The target is an FCP1 homology domain-containing protein from bacteria.

Target sequence: MSDARRPRVLALDLESTLISNAVSQFARPGLASFLTWALAAFERVVLFTSVPEERATAILQLLISEGEAPPEAARIAYVQWSGRQKDLGFVRAAEVDEILLVDDQERYIVPEQRSQWVAIAEWDVPYAATDRELDRVRAVLEERLSGT

The binder is a 69-residue minibinder, and each trial is made on the best design so far, the running best.

Starting binder sequence: MTEEELEEEYDRARAVFEAVEREYDESGEPPLSEEALEILMELAAAMRALKREGDPEIVERIDRLYARL

Predicted structure:
């Protein structure tokens, strides 16, 4: 049984991390499997993105309707935030050390919170179907959940 | 169509879409018009449907959408 230090919240970037971008909305290889796993493994999964809330919510619902995200992804909430960095203090009802952030952009990371960042390679043109970064990140997250 | 033909058509459509996106990024021009953005979003939806369903009639829809850009 994990102790009280186990991460409880997974915060996910959207563009170049889960999907191509807000216009084309191509799902990164392995997205459905990754979200299915993450929603079972973490107490809460949230979107932490510079994409405006109404747009991000619509994209998530589109992914669900097209079978690229599991129905459970409807529970993923949007993080309200402002400023130049993704300060994990914006995530409500959780302490920073209980939150992991998956993001492709180092510039968003608050330096004091870097230990909570799980880096992922930017998914960019040509959006290779052979990309396996979500699988790699899942393995990293599994290690963080087990305390190793 | 065969799985190979489907993947070829999908890859072709994606390459054209990505070239359009790249041209706009490199130009530094103002954002696409609402009409152009809407066509690109319909195009992306059609490409996603082609990959999911494999219906060759979607290839014809993709070509028609590109003709409107």
């Amino acid at each position: 049984m994990s102790d009280a230090r186990r991460p409880r919240v997974l915060a996910l970037d959207l563009e170049s991390t889960l999907i191509s971008n807000a216009v084309s909305q191509f799902a990164r290889p392995g997205l459905a499997s990754f979200l299915t796993w993450a929603l079972a493994a973490f107490e809460r999964v949230v979107l932490f993105t510079s994409v405006p809330e109404e747009r991000a919510t619509a994209i998530l619902q589109l992914l669900i309707s097209e079978g690229e995200a599991p129905p459970e992804a409807a529970r993923i909430a949007y993080v309200q935030w402002s400023g130049r960095q993704k300060d994990l203090g914006f995530v409500r009802a959780a302490e920073v050390d209980e939150i992991l952030l998956v993001d492709d952009q180092e510039r968003y990371i608050v330096p004091e919170q870097r230990s909570q960042w799980v880096a992922i390679a930017e998914w960019d043109v040509p959006y290779a179907a052979t990309d396996r970064e979500l699988d790699r990140v899942r393995a990293v997250l599994e290690e963080r959940l087990s305390g190793t | 169509m065969t799985e190979e033909e489907l993947e070829e058509e999908y890859d072709r459509a994606r390459a054209v879409f990505e070239a359009v996106e790249r041209e706009y990024d490199e130009s530094g021009e103002p954002p696409l018009s609402e009409e152009a953005l809407e066509i690109l979003m319909e195009l992306a939806a059609a490409m996603r449907a082609l990959k999911r369903e494999g219906d060759p009639e979607i290839v014809e829809r993709i070509d028609r959408l590109y003709a409107r850009l």

Structures and outcomes alike are computed, not measured: each change in binding reflects how a structure prediction model scores that variant's interface.

Q: The first mutation is M41Q, in the binder's second helix. Does the M41Q variant hold on to the target more tightly?

A: Seemingly not; its predicted grip loosens, and the starting design stays the running best. There, the binder's M41 only grazes the target's V23, Q25 and R55. With Q41 the model is unsure how the side chain sits, so no new contacts can be read. A likely reason is that glutamine swaps a greasy side chain for a polar one beside the target's V23.

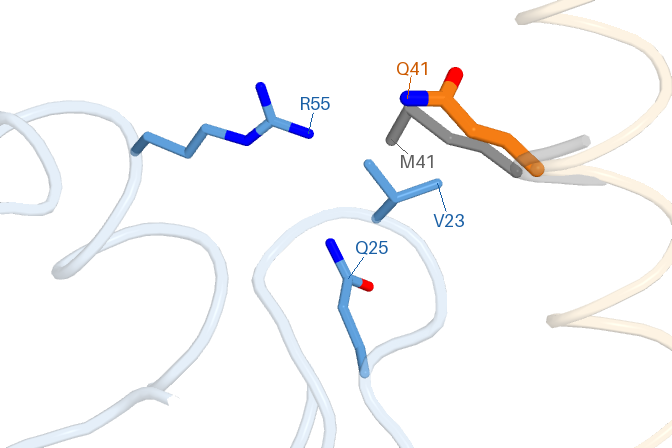
Close-up of M41Q, with the old side chain in gray, the new one in orange and the target's V23, Q25 and R55 in blue. In every panel, a dashed line is a polar contact in that particular model; some don't hold up in repeat predictions, and the text doesn't count them.

Q: K51 lies in the loop after the binder's second helix. Should K51G go into the affinity-maturation round?

A: Yes; it is predicted to boost binding by a large margin, and K51G is carried forward. Neither K51 nor G51 has a steady contact with the target, so the effect is indirect: the whole pose shifts. The binder's R14 lets go of the target's F26 and of the backbone of Y127, and F17 leaves S24. In exchange, the binder's E53 now rests against F26, and V59 against both F26 and Y127. Glycine, having no side chain, may give the loop the freedom to settle this way, but the contacts alone don't prove it.

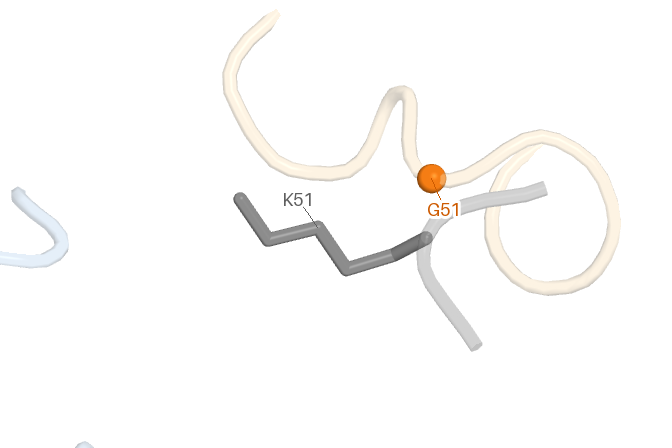
Close-up of K51G, where no target residue is close enough to be drawn.

Q: Back in the second helix, the next mutation is R48N. Can you please tell me, is the R48N variant better, worse, or the same as the running best for binding the target?

A: Worse, and by a wide margin in the prediction, so R48 stays. In the running best, the binder's R48 does three jobs: its side chain hydrogen-bonds to the backbone of the target's S24, it lies against F26, and it forms a salt bridge with E66. The model can't place N48 with confidence. Asparagine is shorter and uncharged, so it cannot form that salt bridge, which probably accounts for much of the loss.

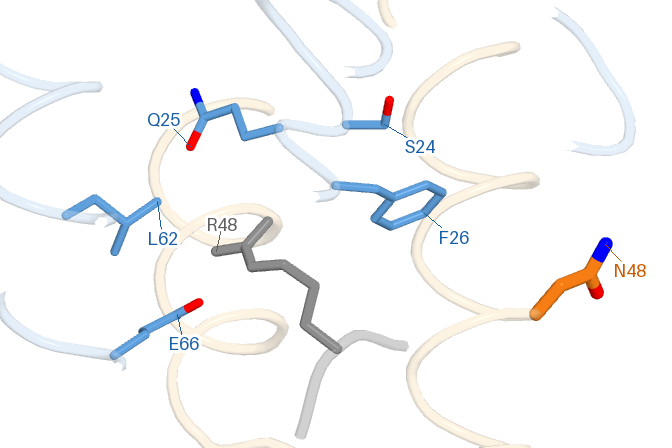
Close-up of R48N, the variant laid onto the earlier design's pose, with the target's S24, Q25, F26, L62 and E66.

Q: M41Q comes up again, this time on a running best that carries K51G. Would M41Q likely compromise the hold of the binder on the target?

A: Yes, it is expected to compromise it, and M41 stays. Here the binder's M41 packs against the target's V23, and Q41 still does so in the model. The contact survives, then, while the prediction drops. Polar glutamine is probably a poorer partner for a greasy valine than methionine is.

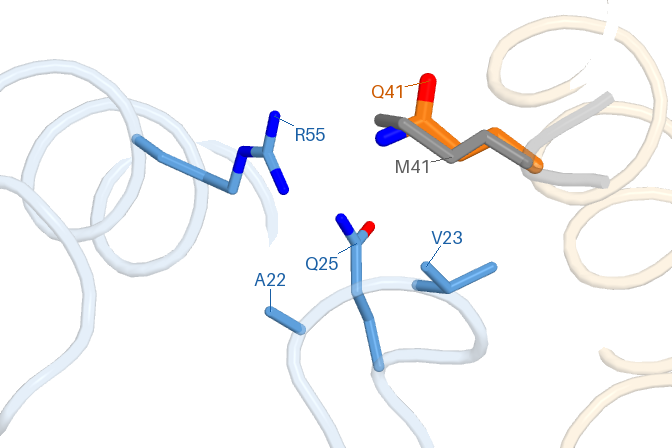
Close-up of M41Q on the later design, with the target's A22, V23, Q25 and R55.

Q: Y66 sits in the binder's third helix, and Y66F removes only its hydroxyl group. Does Y66F undermine what the running best already does well against the target?

A: Yes, it is predicted to undermine it, and Y66 is kept. The binder's Y66 hydrogen-bonds to the target's E15 and packs against N21 and V23. F66 keeps only the packing on V23. Phenylalanine has the ring but no hydroxyl, so the lost hydrogen bond is a likely reason.

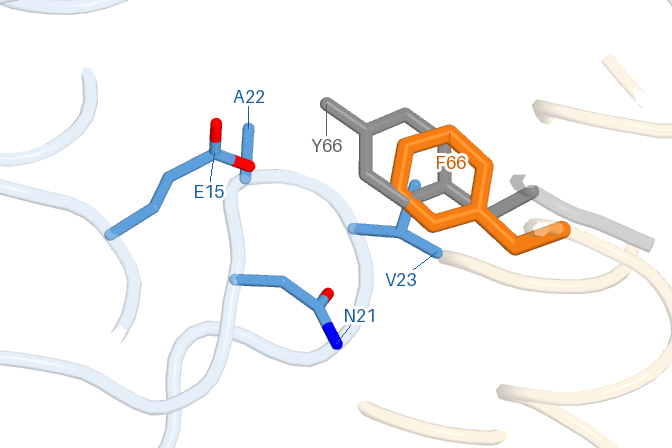
Close-up of Y66F, with the target's E15, N21, A22 and V23.

Q: R48Q puts a longer polar side chain than asparagine at position 48. Does the R48Q variant hold on to the target more tightly?

A: Seemingly not; its predicted grip loosens greatly, and R48 remains. The arginine's links to the target's S24 backbone, F26 and E66 are again at stake, and the model can't settle on a placement for Q48. Glutamine is polar but neutral, so extra length doesn't restore the positive charge that E66 probably calls for.

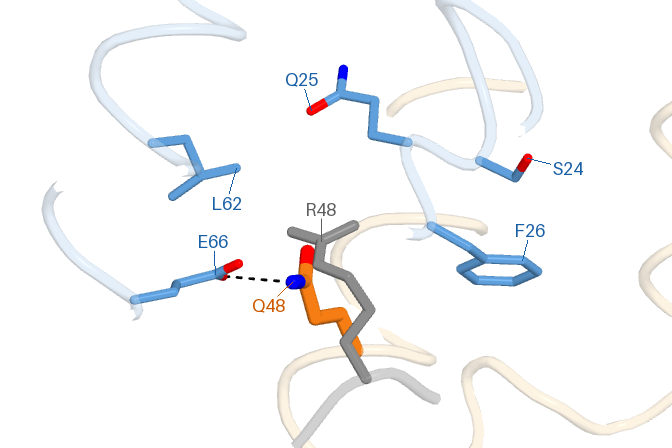
Close-up of R48Q, with the target's S24, Q25, F26, L62 and E66.

Q: R48Y offers a large aromatic ring near the target's F26. Should R48Y go into the affinity-maturation round?

A: No; it is predicted to undermine binding severely, and the running best is unchanged. The model has no trustworthy placement for Y48, so whether the ring meets F26 can't be said. What is certain is that tyrosine carries no positive charge to pair with the target's E66, and that probably matters more here than aromatic bulk.

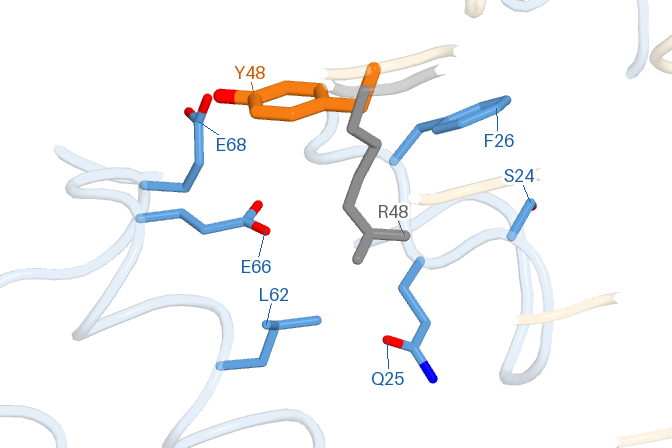
Close-up of R48Y, the variant laid onto the earlier design's pose, with the target's S24, Q25, F26, L62, E66 and E68.

Q: M47F swaps one greasy side chain for a bulkier aromatic one, in the second helix. Can you please tell me, is the M47F variant better, worse, or the same as the running best for binding the target?

A: Worse, by a large predicted margin, so M47 stays. The binder's M47 has no steady contact with the target in the running best, and F47 can't be placed with confidence. The contacts therefore don't explain the drop. The ring's different size and shape may disturb the surroundings, but that is only a guess.

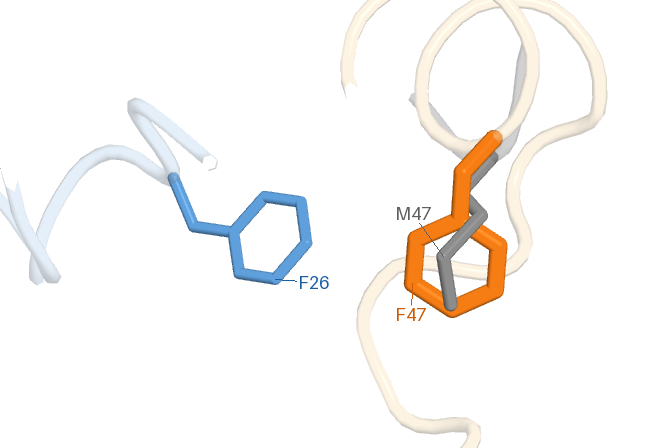
Close-up of M47F, with the target's F26.

Q: Y66W keeps an aromatic side chain at position 66 but makes it larger. Would Y66W likely compromise the hold of the binder on the target?

A: Yes, it would probably compromise it, and Y66 is kept. W66 still packs on the target's N21 and V23, and the binder's L37 even gains contact with V23. What disappears is the hydrogen bond to E15. Since the packing is intact, losing that polar link is the likeliest reason for the predicted decline.

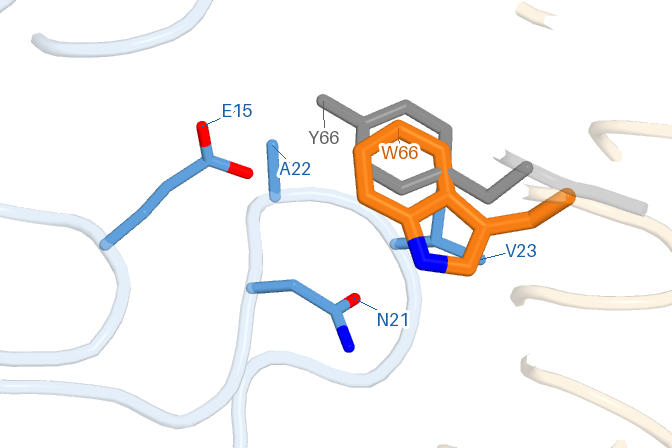
Close-up of Y66W, with the target's E15, N21, A22 and V23.

Q: P56 sits in the binder's third helix. Does P56T undermine what the running best already does well against the target?

A: No, it builds on it, with a large predicted gain; P56T joins K51G in the running best. The binder's P56 makes only slight contact with the target's V125 and P126, while T56 packs properly against P126. Elsewhere, R48 adds a contact with Q25. The firmer packing may help, though these are small changes for so large a gain.

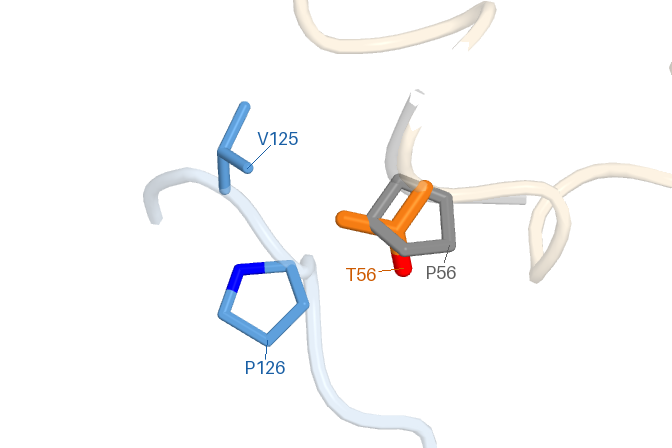
Close-up of P56T, with the target's V125 and P126.

Q: E60R reverses the charge at a position in the third helix. Does the E60R variant hold on to the target more tightly?

A: Seemingly not; its predicted grip stays similar, and E60 is retained. The binder's residue 60 packs against the target's V125 before and after. Valine is uncharged, which may be why the sign of the charge seems to matter little here.

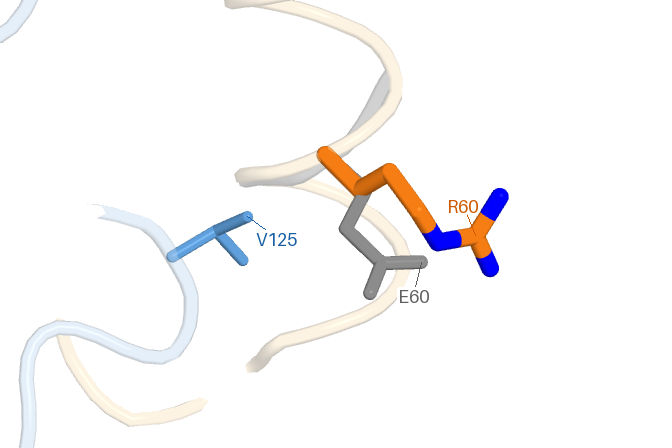
Close-up of E60R, with the target's V125.

Q: R48S places a very small polar side chain at position 48. Should R48S go into the affinity-maturation round?

A: No; it is predicted to undermine binding badly, and R48 stays. The arginine now touches the target's Q25 as well as F26, besides its hydrogen bond to the S24 backbone and its salt bridge with E66. The model offers no reliable placement for S48. Serine is both short and neutral, so it probably can't replace those links.

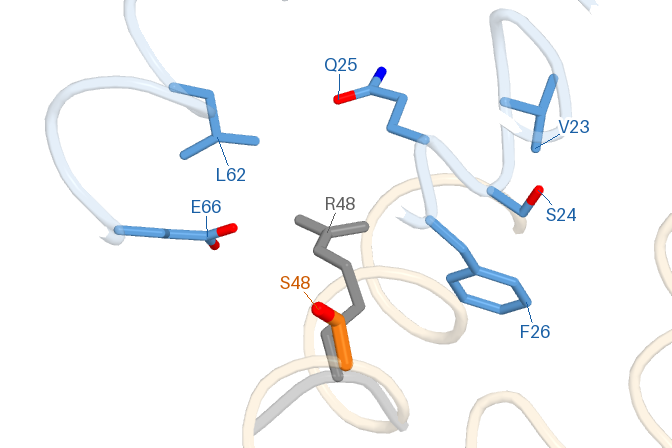
Close-up of R48S, with the target's V23, S24, Q25, F26, L62 and E66.

Q: D63E, in the third helix, keeps the negative charge and lengthens the side chain. Can you please tell me, is the D63E variant better, worse, or the same as the running best for binding the target?

A: Worse, and far worse in the prediction, so D63 is kept. The binder's D63 hydrogen-bonds to the target's N21 and Y127 and packs on Y127, despite sitting near the like-charged D124. E63 keeps these contacts and adds packing on V125, yet Y66 loses its hydrogen bond to E15. The longer side chain may fit less well and disturb its neighbor.

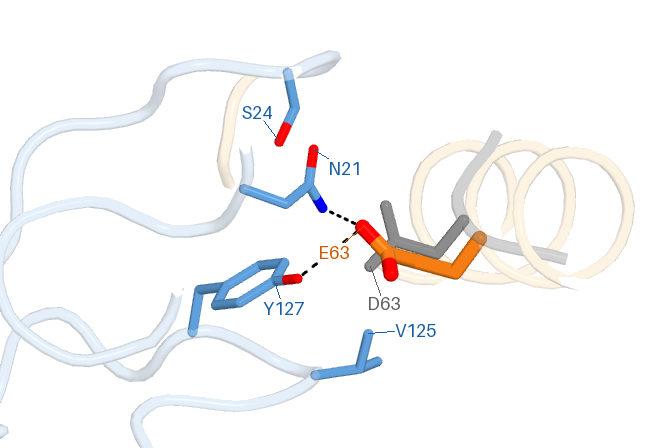
Close-up of D63E, with the target's N21, S24, V125 and Y127.

Q: D63W replaces that small acid with a large aromatic side chain. Would D63W likely compromise the hold of the binder on the target?

A: Yes, it is expected to compromise it heavily, and D63 stays. W63 packs on the target's V125, and the binder's V59 picks up P126, but the hydrogen bonds to N21 and Y127 are gone. Losing the acid also removes the like charge near D124, and that relief evidently doesn't make up for the rest. The missing polar links are a probable reason.

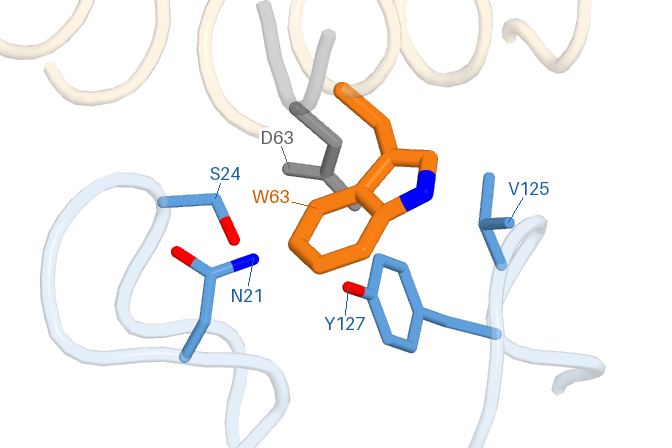
Close-up of D63W, with the target's N21, S24, V125 and Y127.

Q: Y66L removes both the ring and the hydroxyl from position 66. Does Y66L undermine what the running best already does well against the target?

A: Yes, it is predicted to undermine it severely, and Y66 remains. The tyrosine's hydrogen bond to the target's E15 and its packing on N21 and V23 are at stake, and L66 has no dependable placement. Leucine is greasy but neither aromatic nor able to hydrogen-bond through its side chain, which probably makes it a poor stand-in.

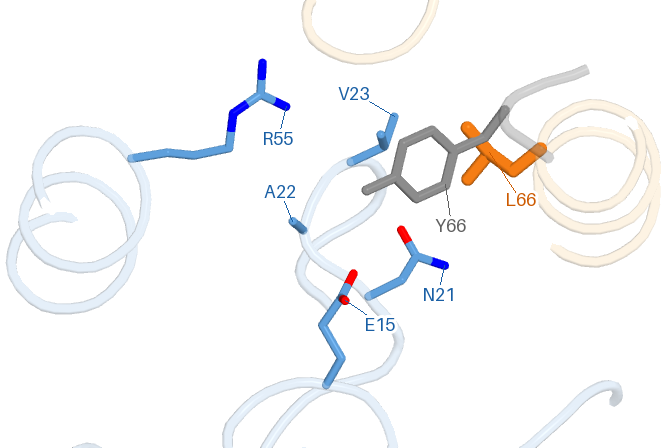
Close-up of Y66L, with the target's E15, N21, A22, V23 and R55.

Q: V59T, in the third helix, trades a greasy side chain for a similarly sized one with a hydroxyl. Does the V59T variant hold on to the target more tightly?

A: Seemingly not; its grip is predicted to stay similar, and V59 is retained. Both V59 and T59 pack against the target's F26 and Y127. The two side chains are close in size, which probably explains why the swap changes so little.

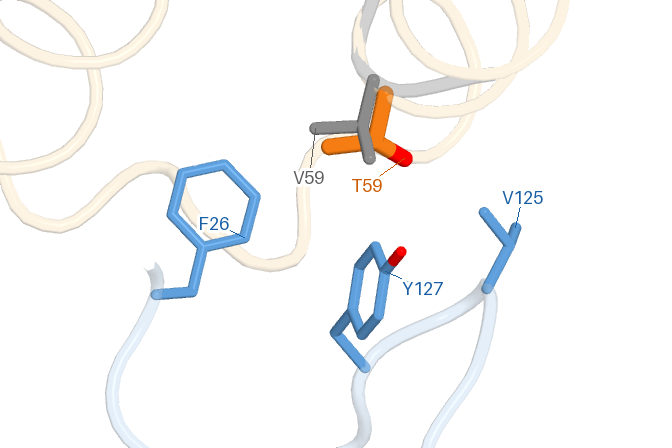
Close-up of V59T, with the target's F26, V125 and Y127.

Q: Which design comes out on top?

A: The starting design carrying K51G + P56T, predicted to bind far better than the start, with a confidently modelled interface.

Final binder sequence: MTEEELEEEYDRARAVFEAVEREYDESGEPPLSEEALEILMELAAAMRALGREGDTEIVERIDRLYARL

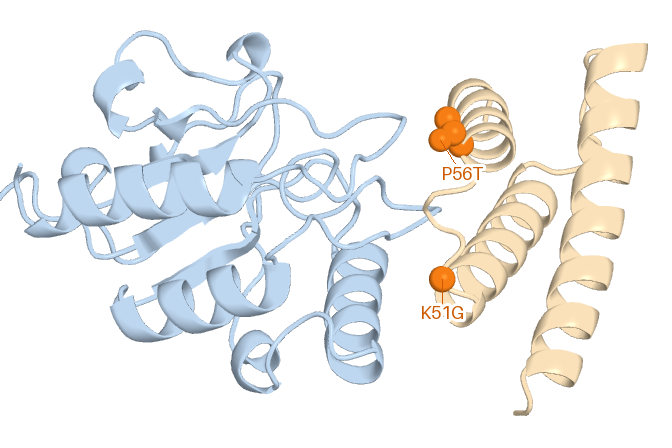
The whole final complex, with the target in pale blue, the binder in pale orange and the side chains that differ from the start as orange spheres.

Q: What does this target want from a binder?

A: The predictions favor three polar anchors. Position 48 wants arginine, which reaches the target's S24 backbone, F26 and E66; asparagine, glutamine, tyrosine and serine all fall far short. Position 63 wants the short acid aspartate, bonded to N21 and Y127; neither a longer acid nor a bulky ring will do. Position 66 wants tyrosine, ring and hydroxyl together: phenylalanine and tryptophan lose some predicted binding, leucine much more.

Around these anchors, methionine at 41 suits V23 better than glutamine does, and threonine at 56 suits P126 better than proline. Positions 59 and 60 look tolerant, at least of the single swap tried at each. Away from direct contact, glycine at 51 is favored, apparently through a shift in the pose, and phenylalanine at 47 is best avoided, for reasons the contacts don't show.

So avoid giving up the positive charge facing E66, and don't assume that a bigger side chain or an extra contact makes up for a lost hydrogen bond.